The target is a TonB family protein from Sphingomonas, possibly just one domain of it.

Target sequence: MNPSIPSEVRKRGISGTAYLVCRVQRNKHLRNCSVLKETPAGSGFGAAALAASPKFRIYPPEVDGKPSDLAWVIVPIEYHFQE

Starting nanobody (numbered sequentially, like the target): QVQLQESGGGLVQAGGSLRLSCTVSGRLTDATILGWFRQAAGKGREFVAAMIWGTGNTYHTDSVKGRFTISKDSAKNTMYLQMNSLKPEDTAVYYCAHIPTNFGWLRASNVINWGQGTQVTVSS

Predicted structure:
Amino acid sequence: MNPSIPSEVRKRGISGTAYLVCRVQRNKHLRNCSVLKETPAGSGFGAAALAASPKFRIYPPEVDGKPSDLAWVIVPIEYHFQE
Amino acid sequence: QVQLQESGGGLVQAGGSLRLSCTVSGRLTDATILGWFRQAAGKGREFVAAMIWGTGNTYHTDSVKGRFTISKDSAKNTMYLQMNSLKPEDTAVYYCAHIPTNFGWLRASNVINWGQGTQVTVSS
Repeated sequence: MNPSIPSEVRKRGISGTAYLVCRVQRNKHLRNCSVLKETPAGSGFGAAALAASPKFRIYPPEVDGKPSDLAWVIVPIEYHFQE
Repeated sequence: QVQLQESGGGLVQAGGSLRLSCTVSGRLTDATILGWFRQAAGKGREFVAAMIWGTGNTYHTDSVKGRFTISKDSAKNTMYLQMNSLKPEDTAVYYCAHIPTNFGWLRASNVINWGQGTQVTVSS
């Protein structure tokens, strides 16, 4: 769950975090993502994370050793400035 | 922390409709997540639906998708759950919930606090 994205979407020389709400599929893909919030506000990290979300993989939760339901998750995506 | 109070539960025949309300006391922000969970007899509380307060974006478990709609009235600080095409398996105590915004699943174990619950009973 550590995506290597966002360097090509928006660069402002700042770091921040986008928070997404997504549905996790049994095949670990994310669907139906939407932006919960971003820091700094107005940074564009939310839009960047949303565009990159097809690349993210999260293991779905298990109950009794089996995937329970297609579950909704809050996912923080960190953006770190590199010179 | 917000306080939550549910209302609108009752007895309804299968195929019928019911609207639940959750009145919220305290501060709501645009990033606040509120949700509905339900607990059938002998089971744990399961996720039903949630919304991001500011955007109105909504999320539903698969078993209620297309039948239940979550909405809000911002002026009244009230969230609703419109339940249509009700089935006997929808019978449960329904809870309004305040869900944290940190990394985590939309699950009962992650809920910050709950309302008192309202009983919905769907007869066949």

The structures here were all computed rather than measured, so read every effect on binding as a prediction.

## Design 1: I52F

Introduced into the starting nanobody, I52F produced a loss in predicted binding. I52, in CDR2, had rested against target L36, a natural pairing of aliphatic side chains. With phenylalanine there, the complex could not be modelled reliably, so the contacts don't tell us what the ring did. The starting design remained the current lead.

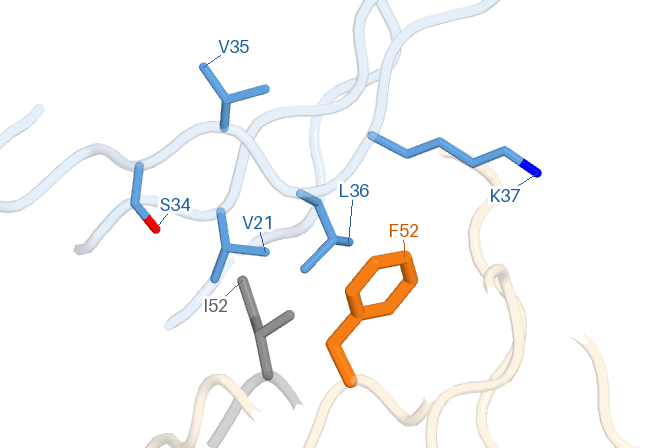
I52F near target V21, S34, L36 and K37, with the old side chain in gray, the new one in orange and target residues in blue. The close-ups each come from a single predicted structure, whose polar contacts are dashed; a bond that most other predictions lack is treated as absent in the text.

## Design 2: Y59R and F103L

Predicted affinity after Y59R and F103L stood far below that of the current lead. Binder Y59, in CDR2, had lain against target V21 and W72 and hydrogen bonded to S34, while F103, in CDR3, had met target P76. No trustworthy arrangement emerged for the variant. Losing aromatic rings from these nonpolar contacts was plausibly costly, but I can't divide the blame between the mutations. Neither was kept.

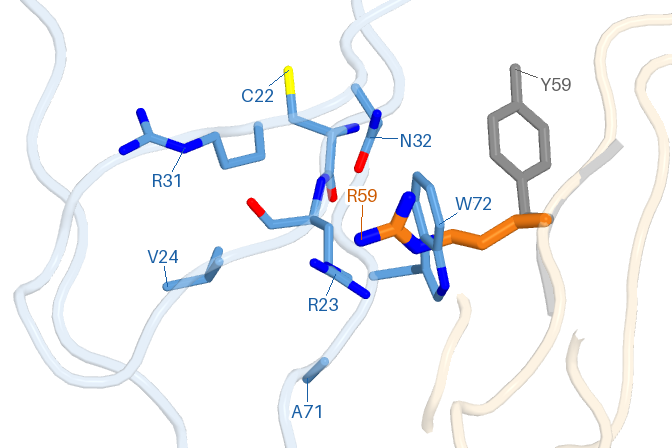
Y59R, overlaid on the earlier pose, near target R23, V24 and W72.

## Design 3: G104R

Let's talk about G104R. It hurt predicted binding. G104, in CDR3, had formed a main-chain hydrogen bond with the backbone of I74, on a target strand. The arginine variant had no dependable placement. Glycine allows close approaches and backbone angles that other residues find difficult, so adding a side chain may have disturbed that pairing. The glycine stayed.

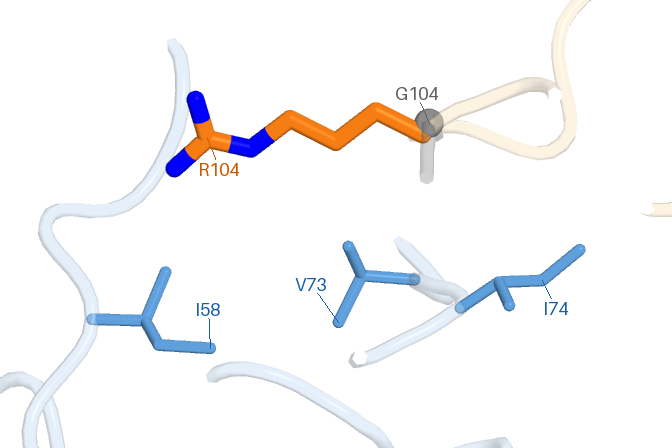
G104R near target I58, V73 and I74.

## Design 4: G104T

Against the target, G104T made for a worse binder in the prediction. Threonine is much smaller than arginine, uncharged and usually comfortable in strands, yet the binding mode again became uncertain. That suggested that length and charge were not the whole problem opposite target I74. The mutation was dropped.

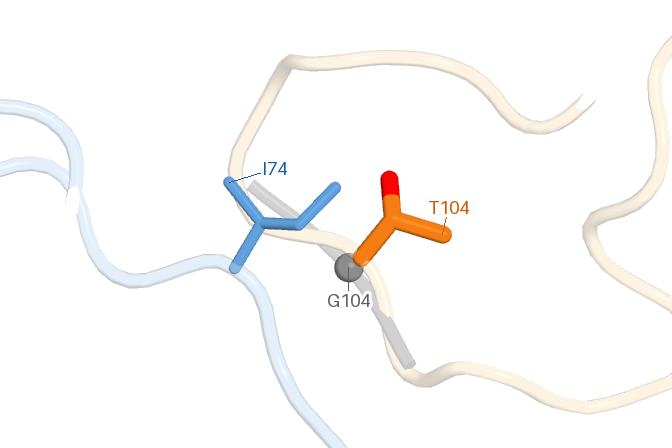
G104T beside target I74.

## Design 5: L106T

Put into the current lead, L106T produced a large loss in computed binding. L106, in CDR3, had done double duty: its backbone hydrogen bonded to that of target W72, and its side chain nestled against W72 and I74. The variant gave no reliable pose. Threonine is shorter and more polar, so my inference is that it covered this hydrophobic patch poorly. Leucine was retained.

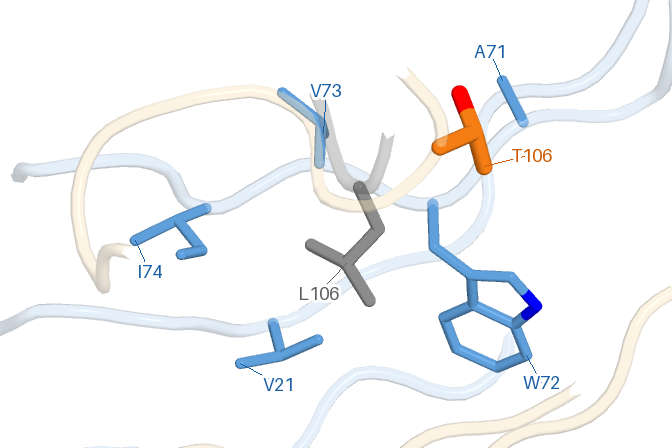
L106T, overlaid on the earlier pose, near target V21, W72 and I74.

## Design 6: F103Y

Modelled affinity after F103Y stood about level with that of the current lead. The tyrosine kept phenylalanine's contact with target P76, reached N2, P3 and I5, and hydrogen bonded to the backbone of P3 and S4. These additions brought no clear benefit, perhaps because they involved the target's N-terminus, and chain ends are often mobile and costly to pin down. F103 stayed.

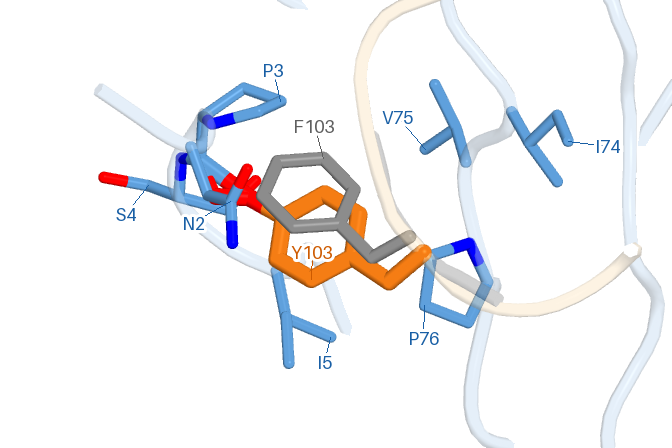
F103Y with target N2, P3, S4, I5 and P76.

## Design 7: I52W and L106D

Next, consider I52W with L106D. Together they badly hurt predicted binding, and the model found no convincing complex. A bulky indole replaced the isoleucine at target L36, and a carboxylate replaced the leucine at target W72 and I74. Burying a charge on that nonpolar surface would be expensive, which fits the L106T result, though the tryptophan may also have contributed. Both were discarded.

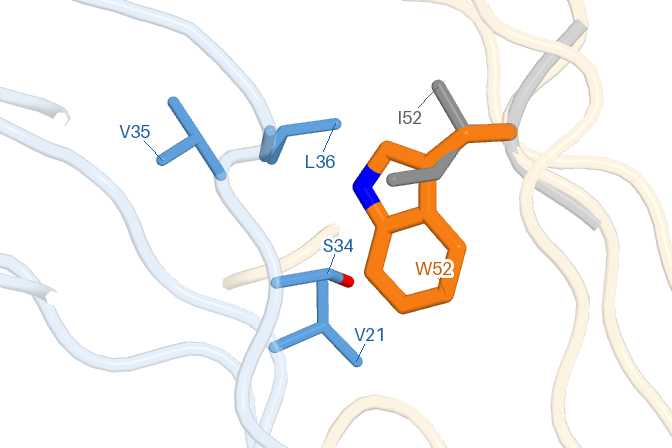
I52W, overlaid on the earlier pose, near target V21, S34, V35 and L36.

## Design 8: G104L

G104L made for a weaker predicted binder against the target. The backbone link to target I74 could not be confirmed, because the whole pose was in doubt. Charged, polar and hydrophobic replacements had now all fared worse, so the simplest reading was that this position needed glycine's small size or flexibility. The current lead was unchanged.

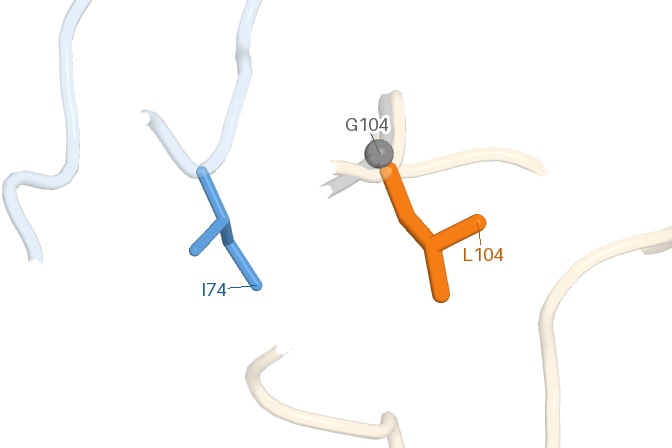
G104L beside target I74.

## Design 9: W105Y

Introduced into the current lead, W105Y produced a gain in predicted binding. W105, in CDR3, had spread across target V24, I58, P60, P61, A71, W72 and V73. The smaller tyrosine held on to P60, P61 and V73 and added a hydrogen bond to the backbone of the target's own Y59. Binder F103 also picked up target I58.

Tyrosine seems to have suited this spot between loop and strand by offering a ring to the prolines and a hydroxyl to the loop backbone, even though it touched less of the target. This design became the current lead.

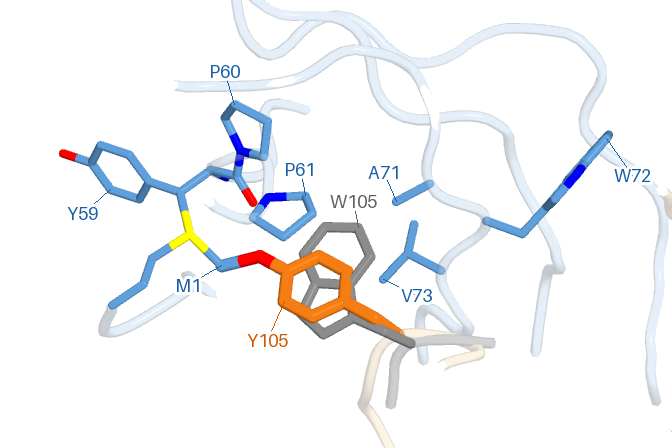
W105Y with target Y59, P60, P61, W72 and V73.

## Design 10: Y59W and T101S

With Y59W and T101S, expected affinity fell below that of the current lead. Tryptophan at binder position 59 still met target V21 and W72 but lost the hydrogen bond to S34. In CDR3, T101 had leaned on target L36 and hydrogen bonded to K37, whereas serine, lacking the methyl group, only grazed Y19, L36 and I74. Framework residue H60 also lost its backbone hydrogen bond to target W72. Either mutation could have loosened the fit, and neither was carried forward.

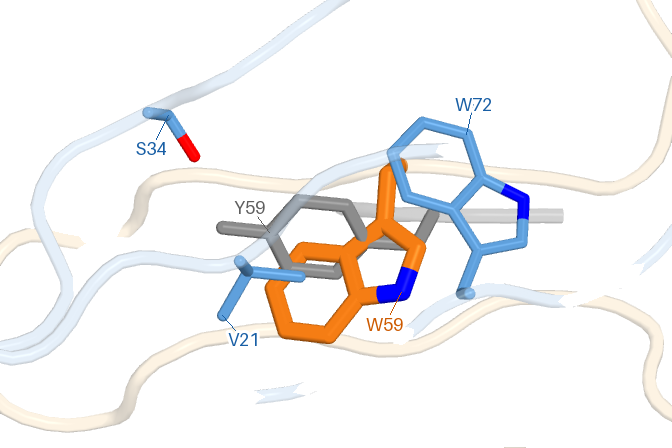
Y59W with target V21, S34 and W72.

## Design 11: I52V and Y105L

Now take I52V with Y105L. The pair sharply reduced predicted binding and left the pose unresolved. Valine shortened the side chain facing target L36. Leucine removed both the ring that had met target P60, P61 and V73 and the hydroxyl available to the backbone of target Y59. I suspect position 105 mattered more, but the mutations weren't tested separately. I52 and Y105 stayed.

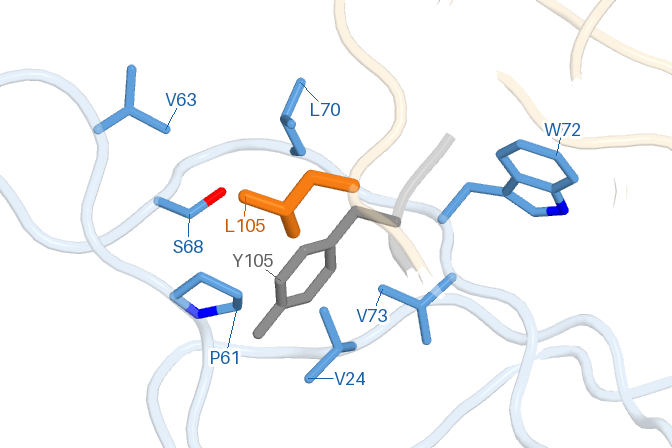
Y105L near target V24, P61, W72 and V73.

## Design 12: A31S and L106F

Against the target, A31S with L106F made for a better predicted binder. In CDR1, serine touched target K37 just as alanine had. F106 preserved leucine's backbone hydrogen bond to target W72 and its contacts with W72 and I74, while extending to V21. A larger hydrophobic side chain covering more of this patch is the likely explanation, consistent with the earlier polar replacements, although a contribution from S31 can't be excluded. Both mutations joined W105Y in the current lead.

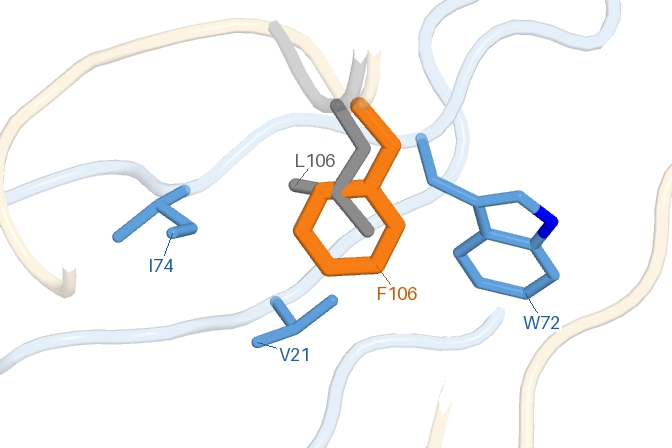
L106F with target V21, W72 and I74.

## Design 13: I52K and Y59D

Added to the current lead, I52K and Y59D produced a steep loss in modelled binding. Both put charges where CDR2 had met nonpolar target residues: L36 for position 52, and V21 and W72 for position 59. No credible pose was found. The cost of stripping water from those charges is a reasonable explanation, without showing which mattered more. The pair was dropped.

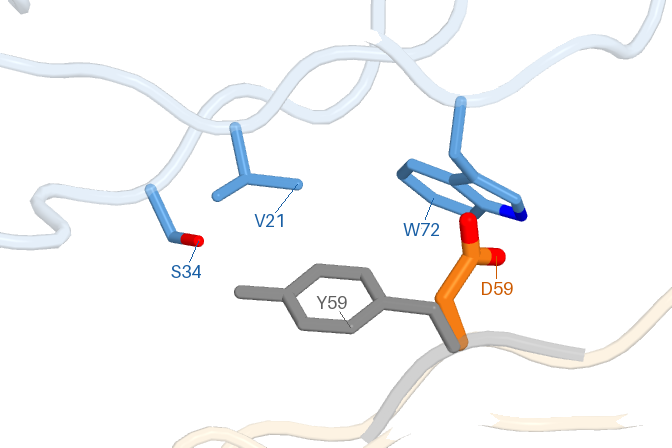
Y59D, overlaid on the earlier pose, near target V21, S34 and W72.

## Design 14: N102D

Computed affinity after N102D was roughly level with that of the current lead. This CDR3 residue only brushed target I74, before and after. Aspartate has nearly the same shape as asparagine, and so marginal a contact probably left its charge in water. The current lead kept N102.

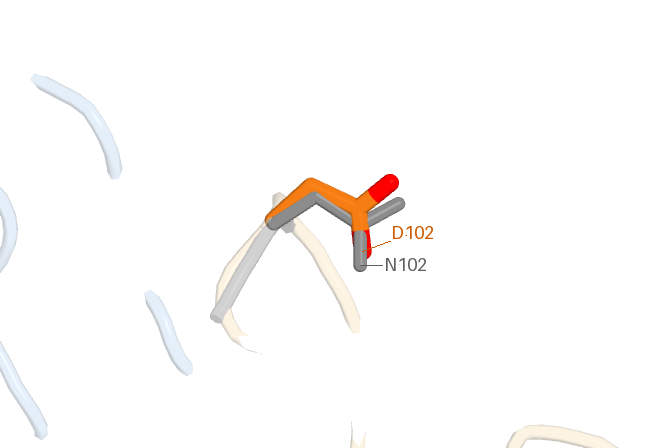
N102D, with no target residue close enough to be drawn.

## Design 15: N110R

Let's look at N110R. It greatly weakened predicted binding. Neither asparagine nor arginine at this CDR3 position made any lasting contact with the target, so the contacts don't explain the result. An indirect effect on the loop's shape is possible, but that is only a guess. N110 was retained.

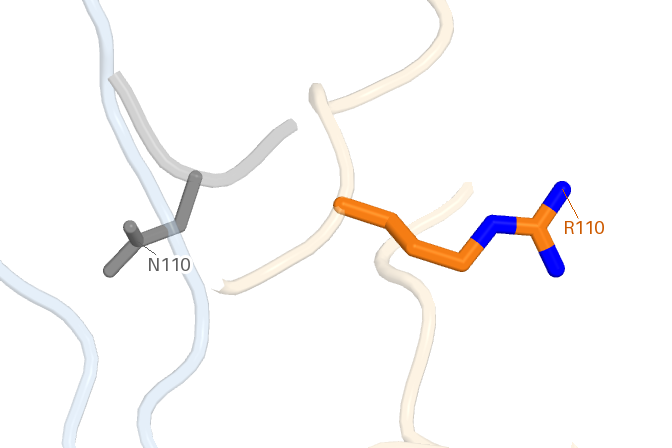
N110R, with the old binder overlaid on the new pose and no target residue close enough to be drawn.

## Design 16: I52Y

I52Y made for a stronger predicted binder against the target. Tyrosine kept isoleucine's contact with target L36 and also lay against K37, whose long hydrocarbon stem suits an aromatic ring. Elsewhere, binder S31 let go of target K37, I33 left target I74, and binder Y59 lost its hydrogen bond to target S34.

Coverage of L36 and K37 apparently outweighed those losses. Aromaticity alone can't be the reason, since I52F had done worse. The hydroxyl may have mattered, or the mutations acquired since then, but the contacts don't settle it. This design became the current lead.

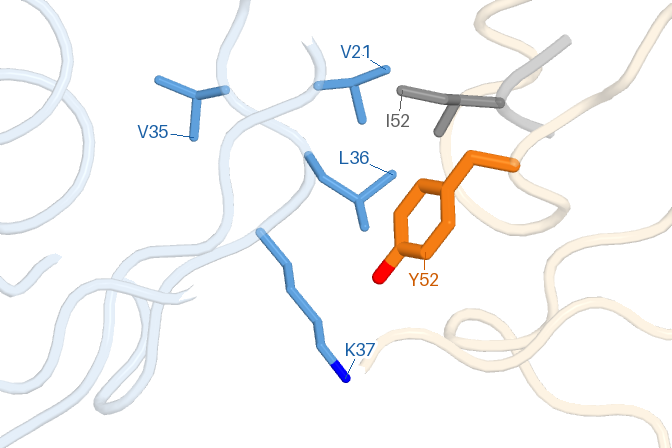
I52Y with target V21, V35, L36 and K37.

## Design 17: N102Y

Introduced into the current lead, N102Y produced a large loss in predicted binding. Asparagine had only skimmed target I74, and with tyrosine the complex could no longer be placed with any certainty. Since similarly sized aspartate had been tolerated, the bulky ring may have crowded the interface or distorted CDR3. It was not kept.

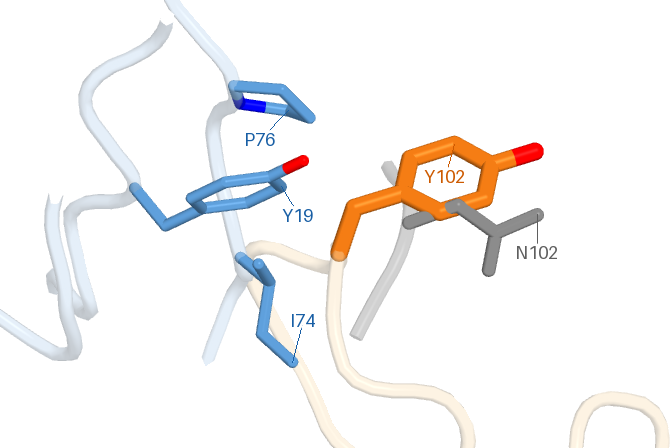
N102Y, overlaid on the earlier pose, near target Y19, I74 and P76.

## The best design and what the predictions favored

Design 16 was the best overall, carrying A31S, I52Y, W105Y and L106F. It had a confidently modelled interface and was predicted to bind far better than the starting nanobody.

Final sequence: QVQLQESGGGLVQAGGSLRLSCTVSGRLTDSTILGWFRQAAGKGREFVAAMYWGTGNTYHTDSVKGRFTISKDSAKNTMYLQMNSLKPEDTAVYYCAHIPTNFGYFRASNVINWGQGTQVTVSS

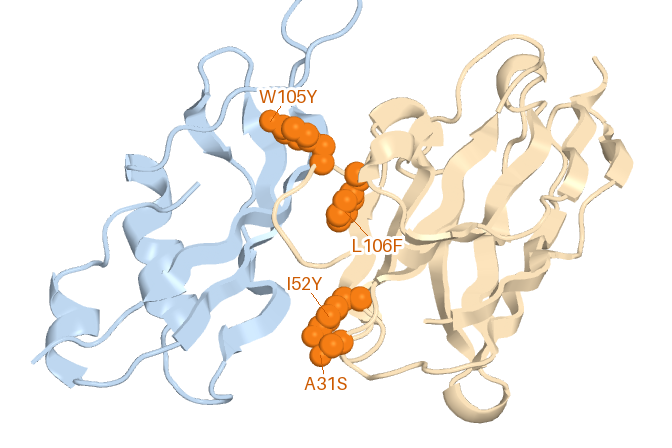
The final complex, with the target in pale blue, the binder in pale orange and side chains that differ from the start as orange spheres.

The predictions favored a binder that paired its backbone with the target strand at W72 and I74 and covered the neighboring nonpolar surface with aromatic rings. In CDR3, that meant glycine at 104 against target I74 and phenylalanine at 106 over V21, W72 and I74. Tyrosine at 105 met target V24, P60, P61 and V73 and hydrogen bonded to the backbone of target Y59. Position 103, by target I58, V73 and P76, carried phenylalanine, with tyrosine about as good when tried.

In CDR2, the models favored tyrosine at 52 over target L36 and K37, and retained tyrosine at 59 over V21 and W72. Binder I33 and T101 also covered L36, R107 met target P61, and the framework contributed F47 and H60 at W72 and a salt bridge from D62 to target R23. Of these supporting residues, only T101 was varied, and never alone.

The predictions argued against replacing G104, putting a small polar residue at 106, adding bulk at 102, or using phenylalanine at 52 in the starting background. Designs with charges at 52, 59 or 106, or leucine at 103 or 105, also fared badly, though always with a second mutation present. Arginine at 110 was best avoided too, even though that position made no sustained contact with the target.